Client: How does a binder grip a surface where carboxylates surround a small hydrophobic patch? My target is a transport-associated OB type 2 domain-containing protein from Actinomycetes, and I have an 86-residue minibinder.

The target: MEILRVVDPAQGIVSFRCEIGTATGRWKGSTPANEGFYDVEFEIPEEVQEWEEPAPGVPAISEIGEDVRVTGEVLGVGEEDDHVVELRTGTDILLIEIPDAGRRARLKPHDVISFRSPEIWLYPYQL

The starting binder: QKKLLRKYISNGLTFEAYVEEEDGYLIFSFYEFDSSGKELGRGVVLKVPKDEPFTSKTYNRNKFKALRLVLLYIREIAKKAERLRR

Consultant: It has to cover the patch while leaving the acids either solvated or paired. Here the binder's first helix lies across target Val84, Ile93 and Leu95, and its first strand reaches target Asp82 and Glu86. All the structures and binding effects we discuss come from computation, not measurement.

Client: In the first trial, does R6K+K63H increase binding, decrease it or leave it unchanged?

Consultant: Predicted binding decreases sharply. Binder Arg6, on the strand, forms salt bridges with target Asp82 and Glu86, while binder Lys63, on the helix, also pairs with Asp82. The variant has no reliable pose. Lysine's shorter reach and histidine's mostly neutral ring may together weaken the hold on these acids.

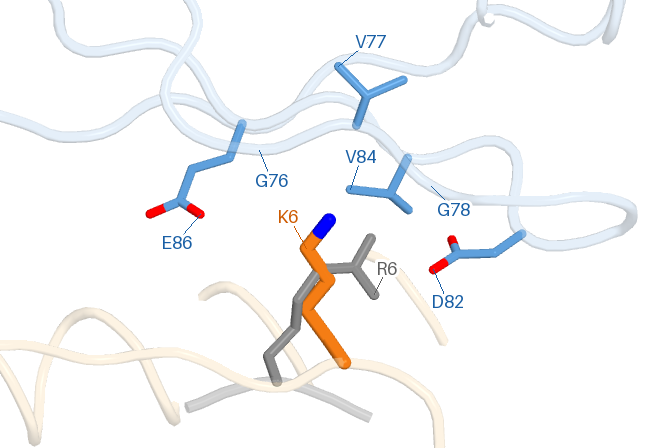
R6K is shown near target Asp82, Val84 and Glu86, with the old side chain gray, the new one orange and target residues blue. Dashes in these pictures mark polar contacts in a single prediction; the discussion ignores those that don't recur across predictions.

Client: With R68M+R75L, would the complex be more or less stable?

Consultant: Much less stable, as modelled. Binder Arg68 pairs with target Glu41 and Glu43, and binder Arg75 with target Asp92. Neither replacement carries a charge, and no convincing complex emerges. Losing both charges at once may be too costly.

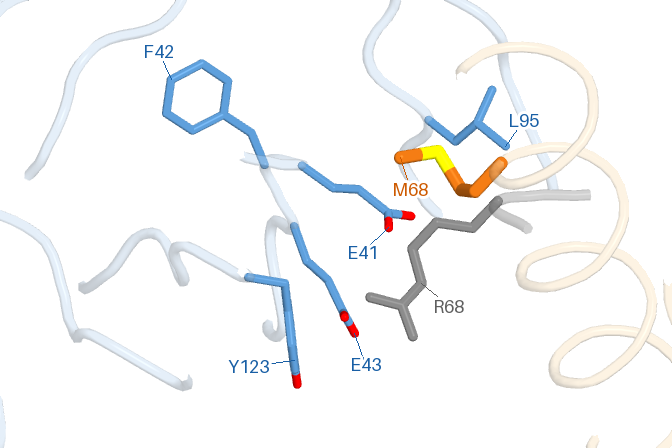
R68M is shown with target Glu41, Glu43 and Tyr123.

Client: Is R6K+E76L likely to make the binder stickier?

Consultant: No, predicted binding is about unchanged. Binder Lys6 only rests against target Glu86, without arginine's salt bridges or its hydrogen bond to the target Val84 backbone. Binder Leu76 keeps the contact with target Leu127 and adds Tyr125. A loss and a gain may cancel, and the starting sequence remains the working design.

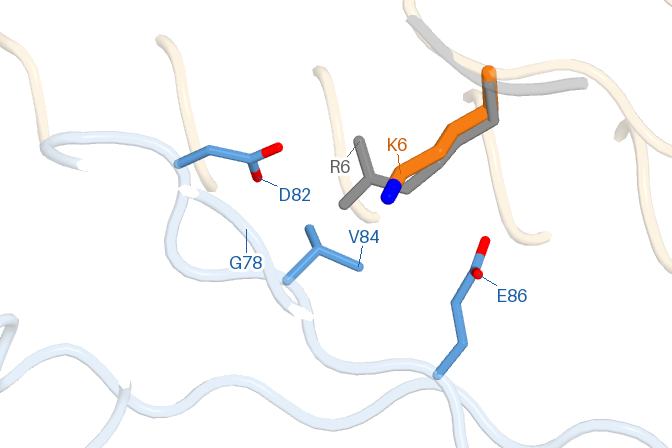
R6K is shown beside target Asp82, Val84 and Glu86.

Client: Does R61P+L71K improve complementarity?

Consultant: No, computed binding worsens greatly, with no dependable pose. Binder Arg61 pairs with target Glu43 and Glu97, and binder Leu71 covers target Ile93 and Leu95. Proline could distort the helix, and lysine would bring charge onto the hydrophobic patch. Either could be responsible.

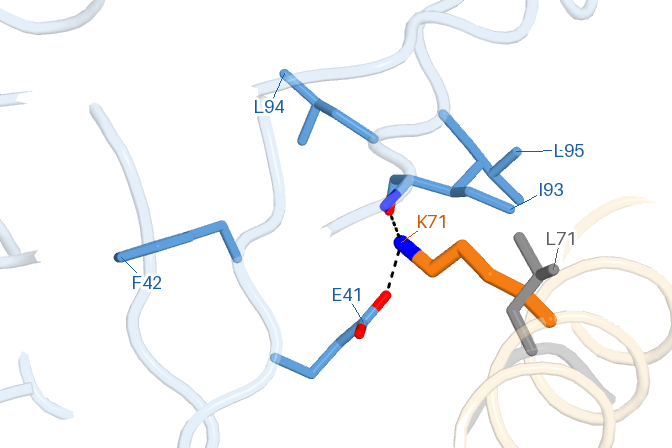
L71K is shown with target Ile93 and Leu95.

Client: How would you classify the effect of L71G+E76D?

Consultant: As a decrease in predicted binding. Glycine removes the side chain covering target Ile93 and Leu95, and aspartate shortens the one touching target Leu127. The new placement is uncertain, but lost packing and a less stable helix are plausible causes.

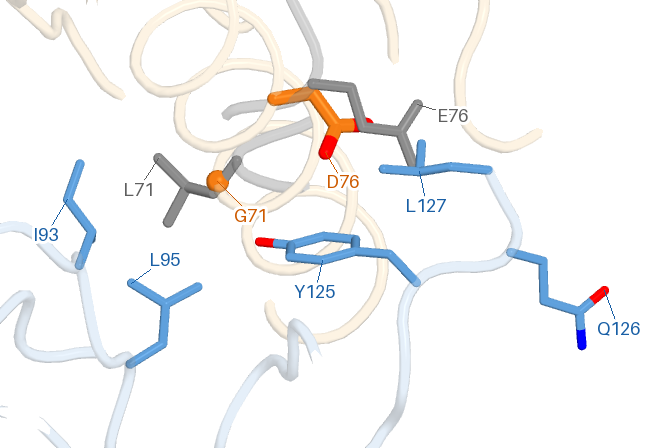
L71G+E76D is shown with target Ile93, Leu95 and Leu127.

Client: Would R6Y+L67D make the complex more or less stable?

Consultant: Far less stable in the prediction, which settles on no clear pose. Tyrosine cannot reproduce binder Arg6's salt bridges. Binder Leu67 only grazes target Val84 and Leu95, but aspartate there would put negative charge beside hydrophobic groups on an already acidic surface.

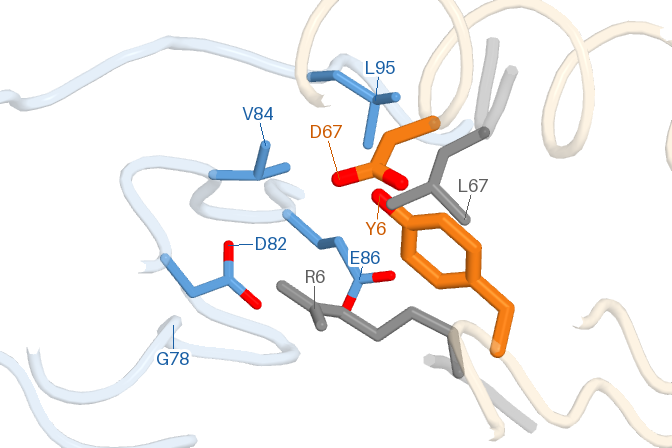
R6Y+L67D is laid onto the earlier design's pose, near target Asp82, Val84, Glu86 and Leu95.

Client: Is R75K likely to make it stickier?

Consultant: Yes, it is predicted to be stickier. Binder Arg75 pairs with target Asp92, whereas lysine pairs with both Asp92 and Glu41. Its compact charged tip seems to fit between the two acids. R75K enters the working design.

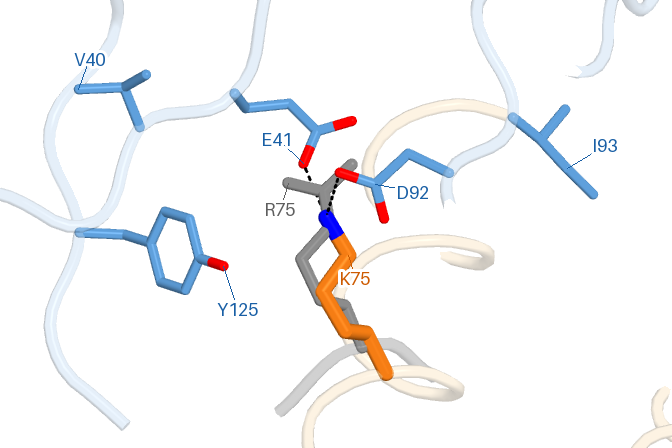
R75K is shown with target Glu41, Asp92 and Tyr125.

Client: Does R6M+R61V improve the fit at the interface?

Consultant: No, modelled binding is much worse, and the binder cannot be placed with confidence. Binder Arg6's bridges to target Asp82 and Glu86 are no longer possible, nor are binder Arg61's to target Glu43 and Glu97. Both acidic clusters probably lose a partner.

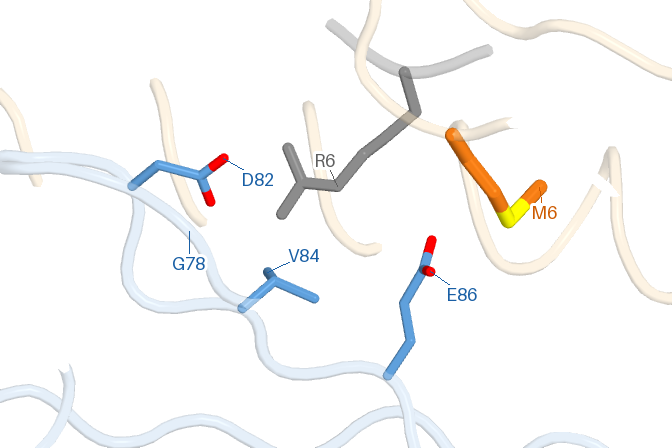
R6M is shown with target Asp82, Val84 and Glu86.

Client: Is binding increased, decreased or unchanged by L72I?

Consultant: Essentially unchanged, by prediction. Binder Leu72 lies against target Tyr125, and isoleucine keeps that contact while also touching target Glu41. The extra contact brings no clear benefit, so the working design keeps leucine.

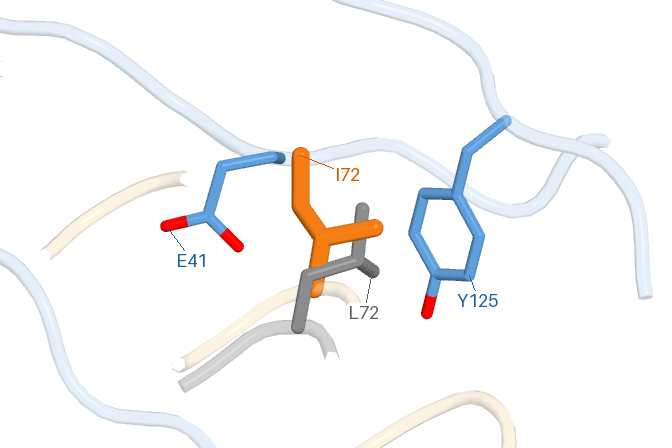
L72I is shown with target Glu41 and Tyr125.

Client: If R6M+L72I went in, would the complex be more or less stable?

Consultant: It is expected to be much less stable. Binder Met6 touches target Glu86 but loses arginine's salt bridges and backbone hydrogen bond. The pose shifts, binder Tyr8 leaves Glu86, and binder Ile72 meets target Glu41 instead of Tyr125. Since L72I alone is neutral, R6M is the likely cause.

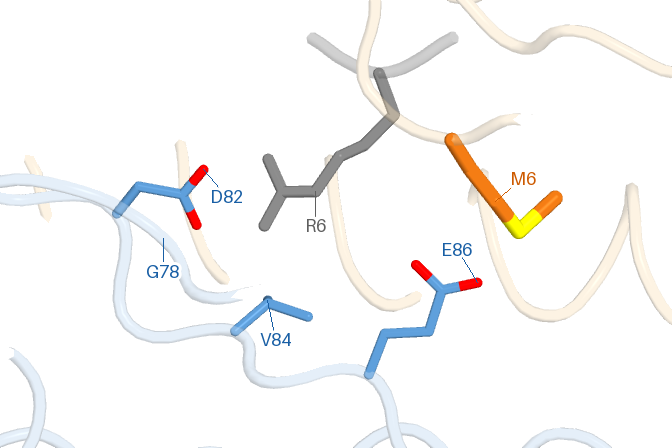
R6M is shown near target Gly78, Asp82, Val84 and Glu86.

Client: Would F64K+L72I make the binder stickier?

Consultant: Yes, much stickier in the model. Binder Phe64 sits against target Val84, Leu95 and Ile96, but also Glu43 and Glu97. Lysine keeps most of that packing, bridges both acids in place of binder Arg61, and hydrogen-bonds to the target Ile44 backbone. Its hydrocarbon stem and charged tip appear to suit this mixed site. Binder Ile72 touches target Glu41 and Tyr125, as in its neutral solo trial, which points to F64K for the gain. Both substitutions join the working design.

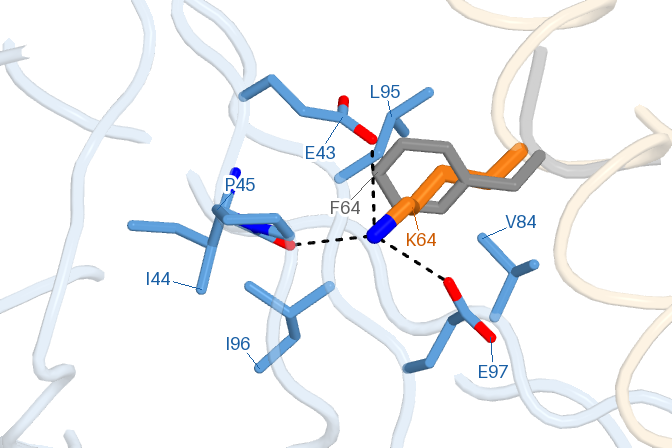
F64K is shown with target Glu43, Ile44, Leu95 and Glu97.

Client: Does R68F improve complementarity?

Consultant: No, computed binding is about the same. Phenylalanine keeps binder Arg68's packing against target Glu41 and Tyr123 but gives up the bridge to Glu43. Binder Lys64 also loses its bridge to target Glu97, yet still pairs with Glu43, perhaps making the arginine dispensable. The working design stays as it is.

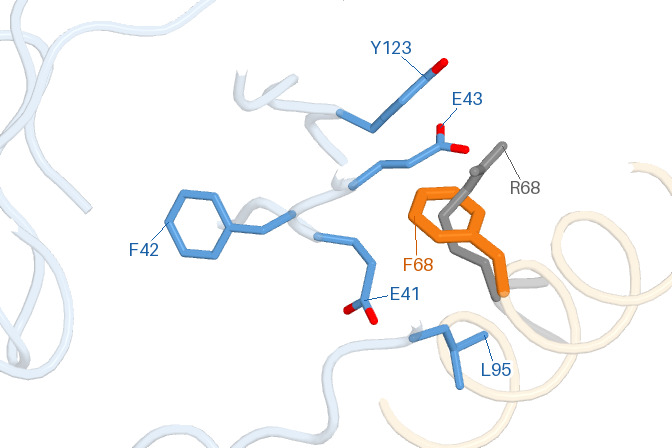
R68F is shown with target Glu41, Glu43 and Tyr123.

Client: How do you classify Y8D+R68K?

Consultant: As a large decrease in predicted binding. Binder Tyr8 leans on target Glu86 and hydrogen-bonds to it, while aspartate makes no lasting contact and may be repelled. Binder Arg6 also loses its links to target Asp82 and Val84. Binder Lys68 keeps the bridge to target Glu43 but leaves Tyr123. I suspect Y8D, though this trial cannot separate the two.

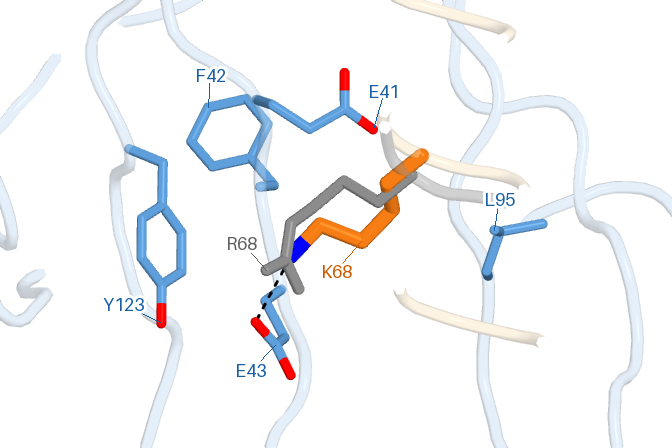
R68K is shown with target Glu41, Glu43 and Tyr123.

Client: Would the complex be more or less stable with R6Y+L67F?

Consultant: Far less stable, as computed, with no trustworthy pose. Binder Arg6's bridges to target Asp82 and Glu86 are removed again, and phenylalanine may be too bulky beside target Val84 and Leu95.

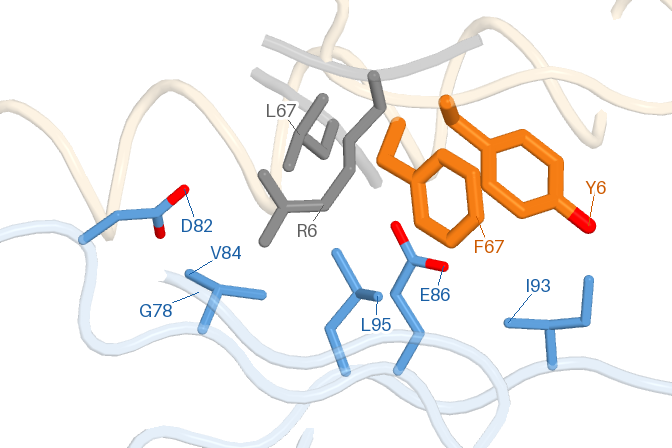
R6Y+L67F is shown with target Asp82, Val84, Glu86 and Leu95.

Client: Is R61I+K63L likely to make it stickier?

Consultant: No, expected binding is roughly unchanged. Binder Arg61 now only brushes target Glu97, as does isoleucine. Binder Leu63 keeps lysine's packing against target Asp82 and Val84 without the salt bridge. New bridges may compensate, from binder Lys3 to target Asp81 and from binder Lys57 to target Glu47 and Glu97. Neither substitution is kept.

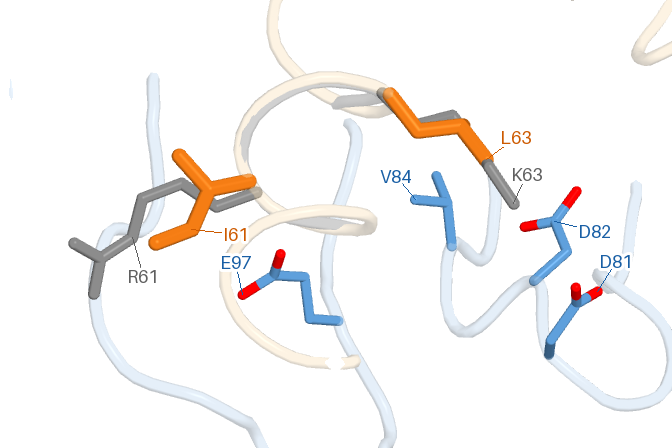
R61I+K63L is shown with target Asp81, Asp82, Val84 and Glu97.

Client: Does R68F+E76I improve the match between the surfaces?

Consultant: Yes, predicted binding improves. Binder Phe68 lies against target Glu41, Glu43 and Tyr123, without arginine's salt bridge. Binder Ile76 meets target Tyr125, where glutamate touched Leu127, and binder Arg61 takes over the bridge to target Glu97 from Lys64. R68F alone is neutral, so E76I seems to make the difference, alone or in combination, perhaps by adding hydrophobic contact and removing a negative charge. Both enter the working design.

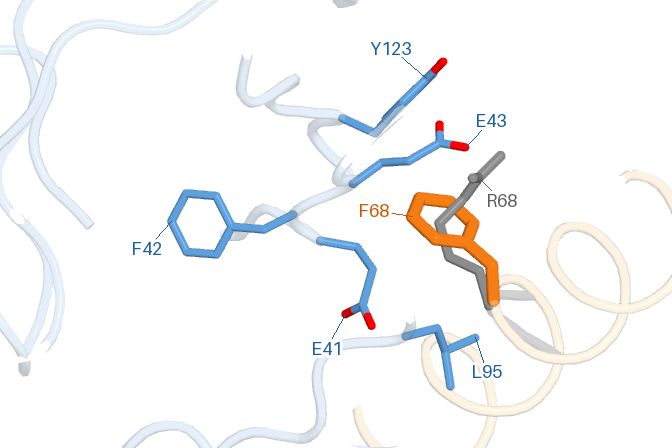
R68F is shown among target Glu41, Glu43, Leu95 and Tyr123.

Client: Does Y8Q+I9E raise binding, lower it or leave it alone?

Consultant: It lowers modelled binding greatly. Binder Gln8 loses tyrosine's hold on target Glu86 and only skims Ile93, while binder Arg6 again lets go of target Asp82 and Val84. Binder position 9 has no persistent target contact before or after, though glutamate there might unsettle the strand.

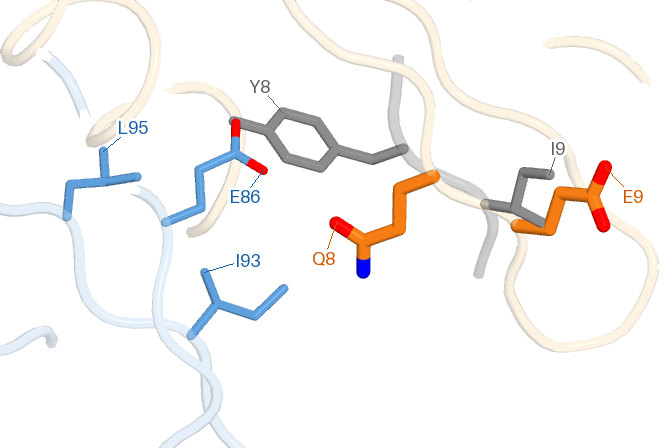
Y8Q+I9E is shown with target Glu86, Ile93 and Leu95.

Client: With L67A, is the complex more or less stable?

Consultant: Much less stable, by prediction. Binder Leu67 lightly touches target Val84 and Leu95. Alanine settles against Leu95, while binder Arg6 loses its hydrogen bond to Val84 and binder Lys63 its packing there. Other contacts appear, so these changes hardly explain so large a drop. Leucine may support the binder's own fold.

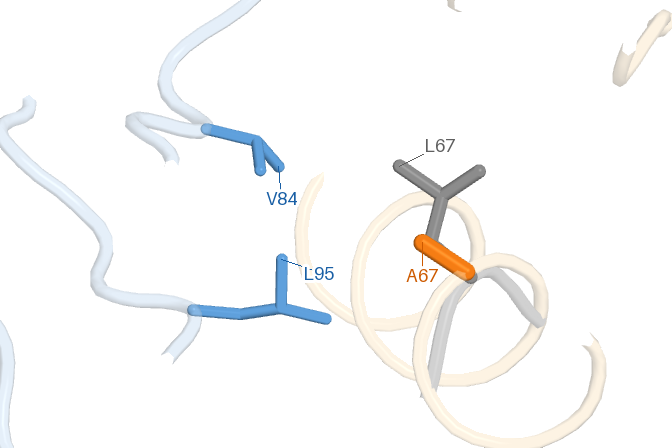
L67A is shown with target Val84 and Leu95.

Client: Which design comes out best overall?

Consultant: The one carrying F64K+R68F+L72I+R75K+E76I. It is predicted to bind far better than the start, with a confidently modelled interface.

Its sequence: QKKLLRKYISNGLTFEAYVEEEDGYLIFSFYEFDSSGKELGRGVVLKVPKDEPFTSKTYNRNKKKALFLVLIYIKIIAKKAERLRR

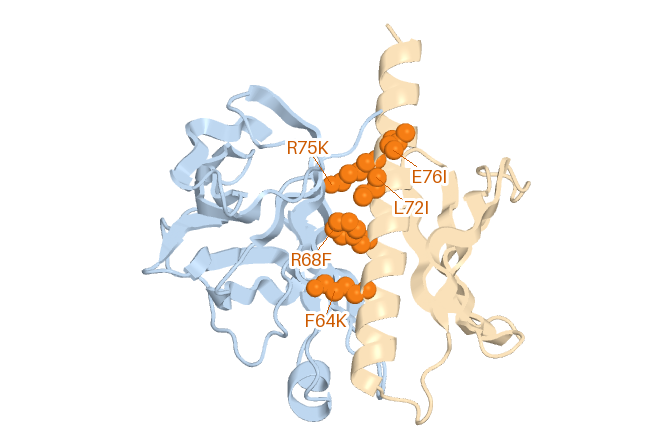
The whole final complex is shown with the target pale blue, the binder pale orange and the side chains that differ from the start as orange spheres.

Client: What does this target want from a binder?

Consultant: The predictions favor precisely placed positive charges around a hydrophobic center. On the binder's strand, that means Arg6 for target Asp82, Glu86 and the Val84 backbone, with Tyr8 also holding Glu86. On its helix, they favor lysine at 64, beside target Glu43 and Glu97, and at 75, between target Glu41 and Asp92. They also favor leucines at 67 and 71 over the hydrophobic patch, and Ile76 against target Tyr125 in company with binder Phe68.

Binder position 72 accepts leucine or isoleucine, and 61 and 63 tolerate a hydrophobic pair once Lys64 is present. The predictions argue against an uncharged residue at 6, replacing Tyr8, adding acids to that strand, and shrinking or charging the central leucines. Extra bulk at 67 and proline or glycine in the helix also look unfavorable, although most of these warnings rest on paired substitutions.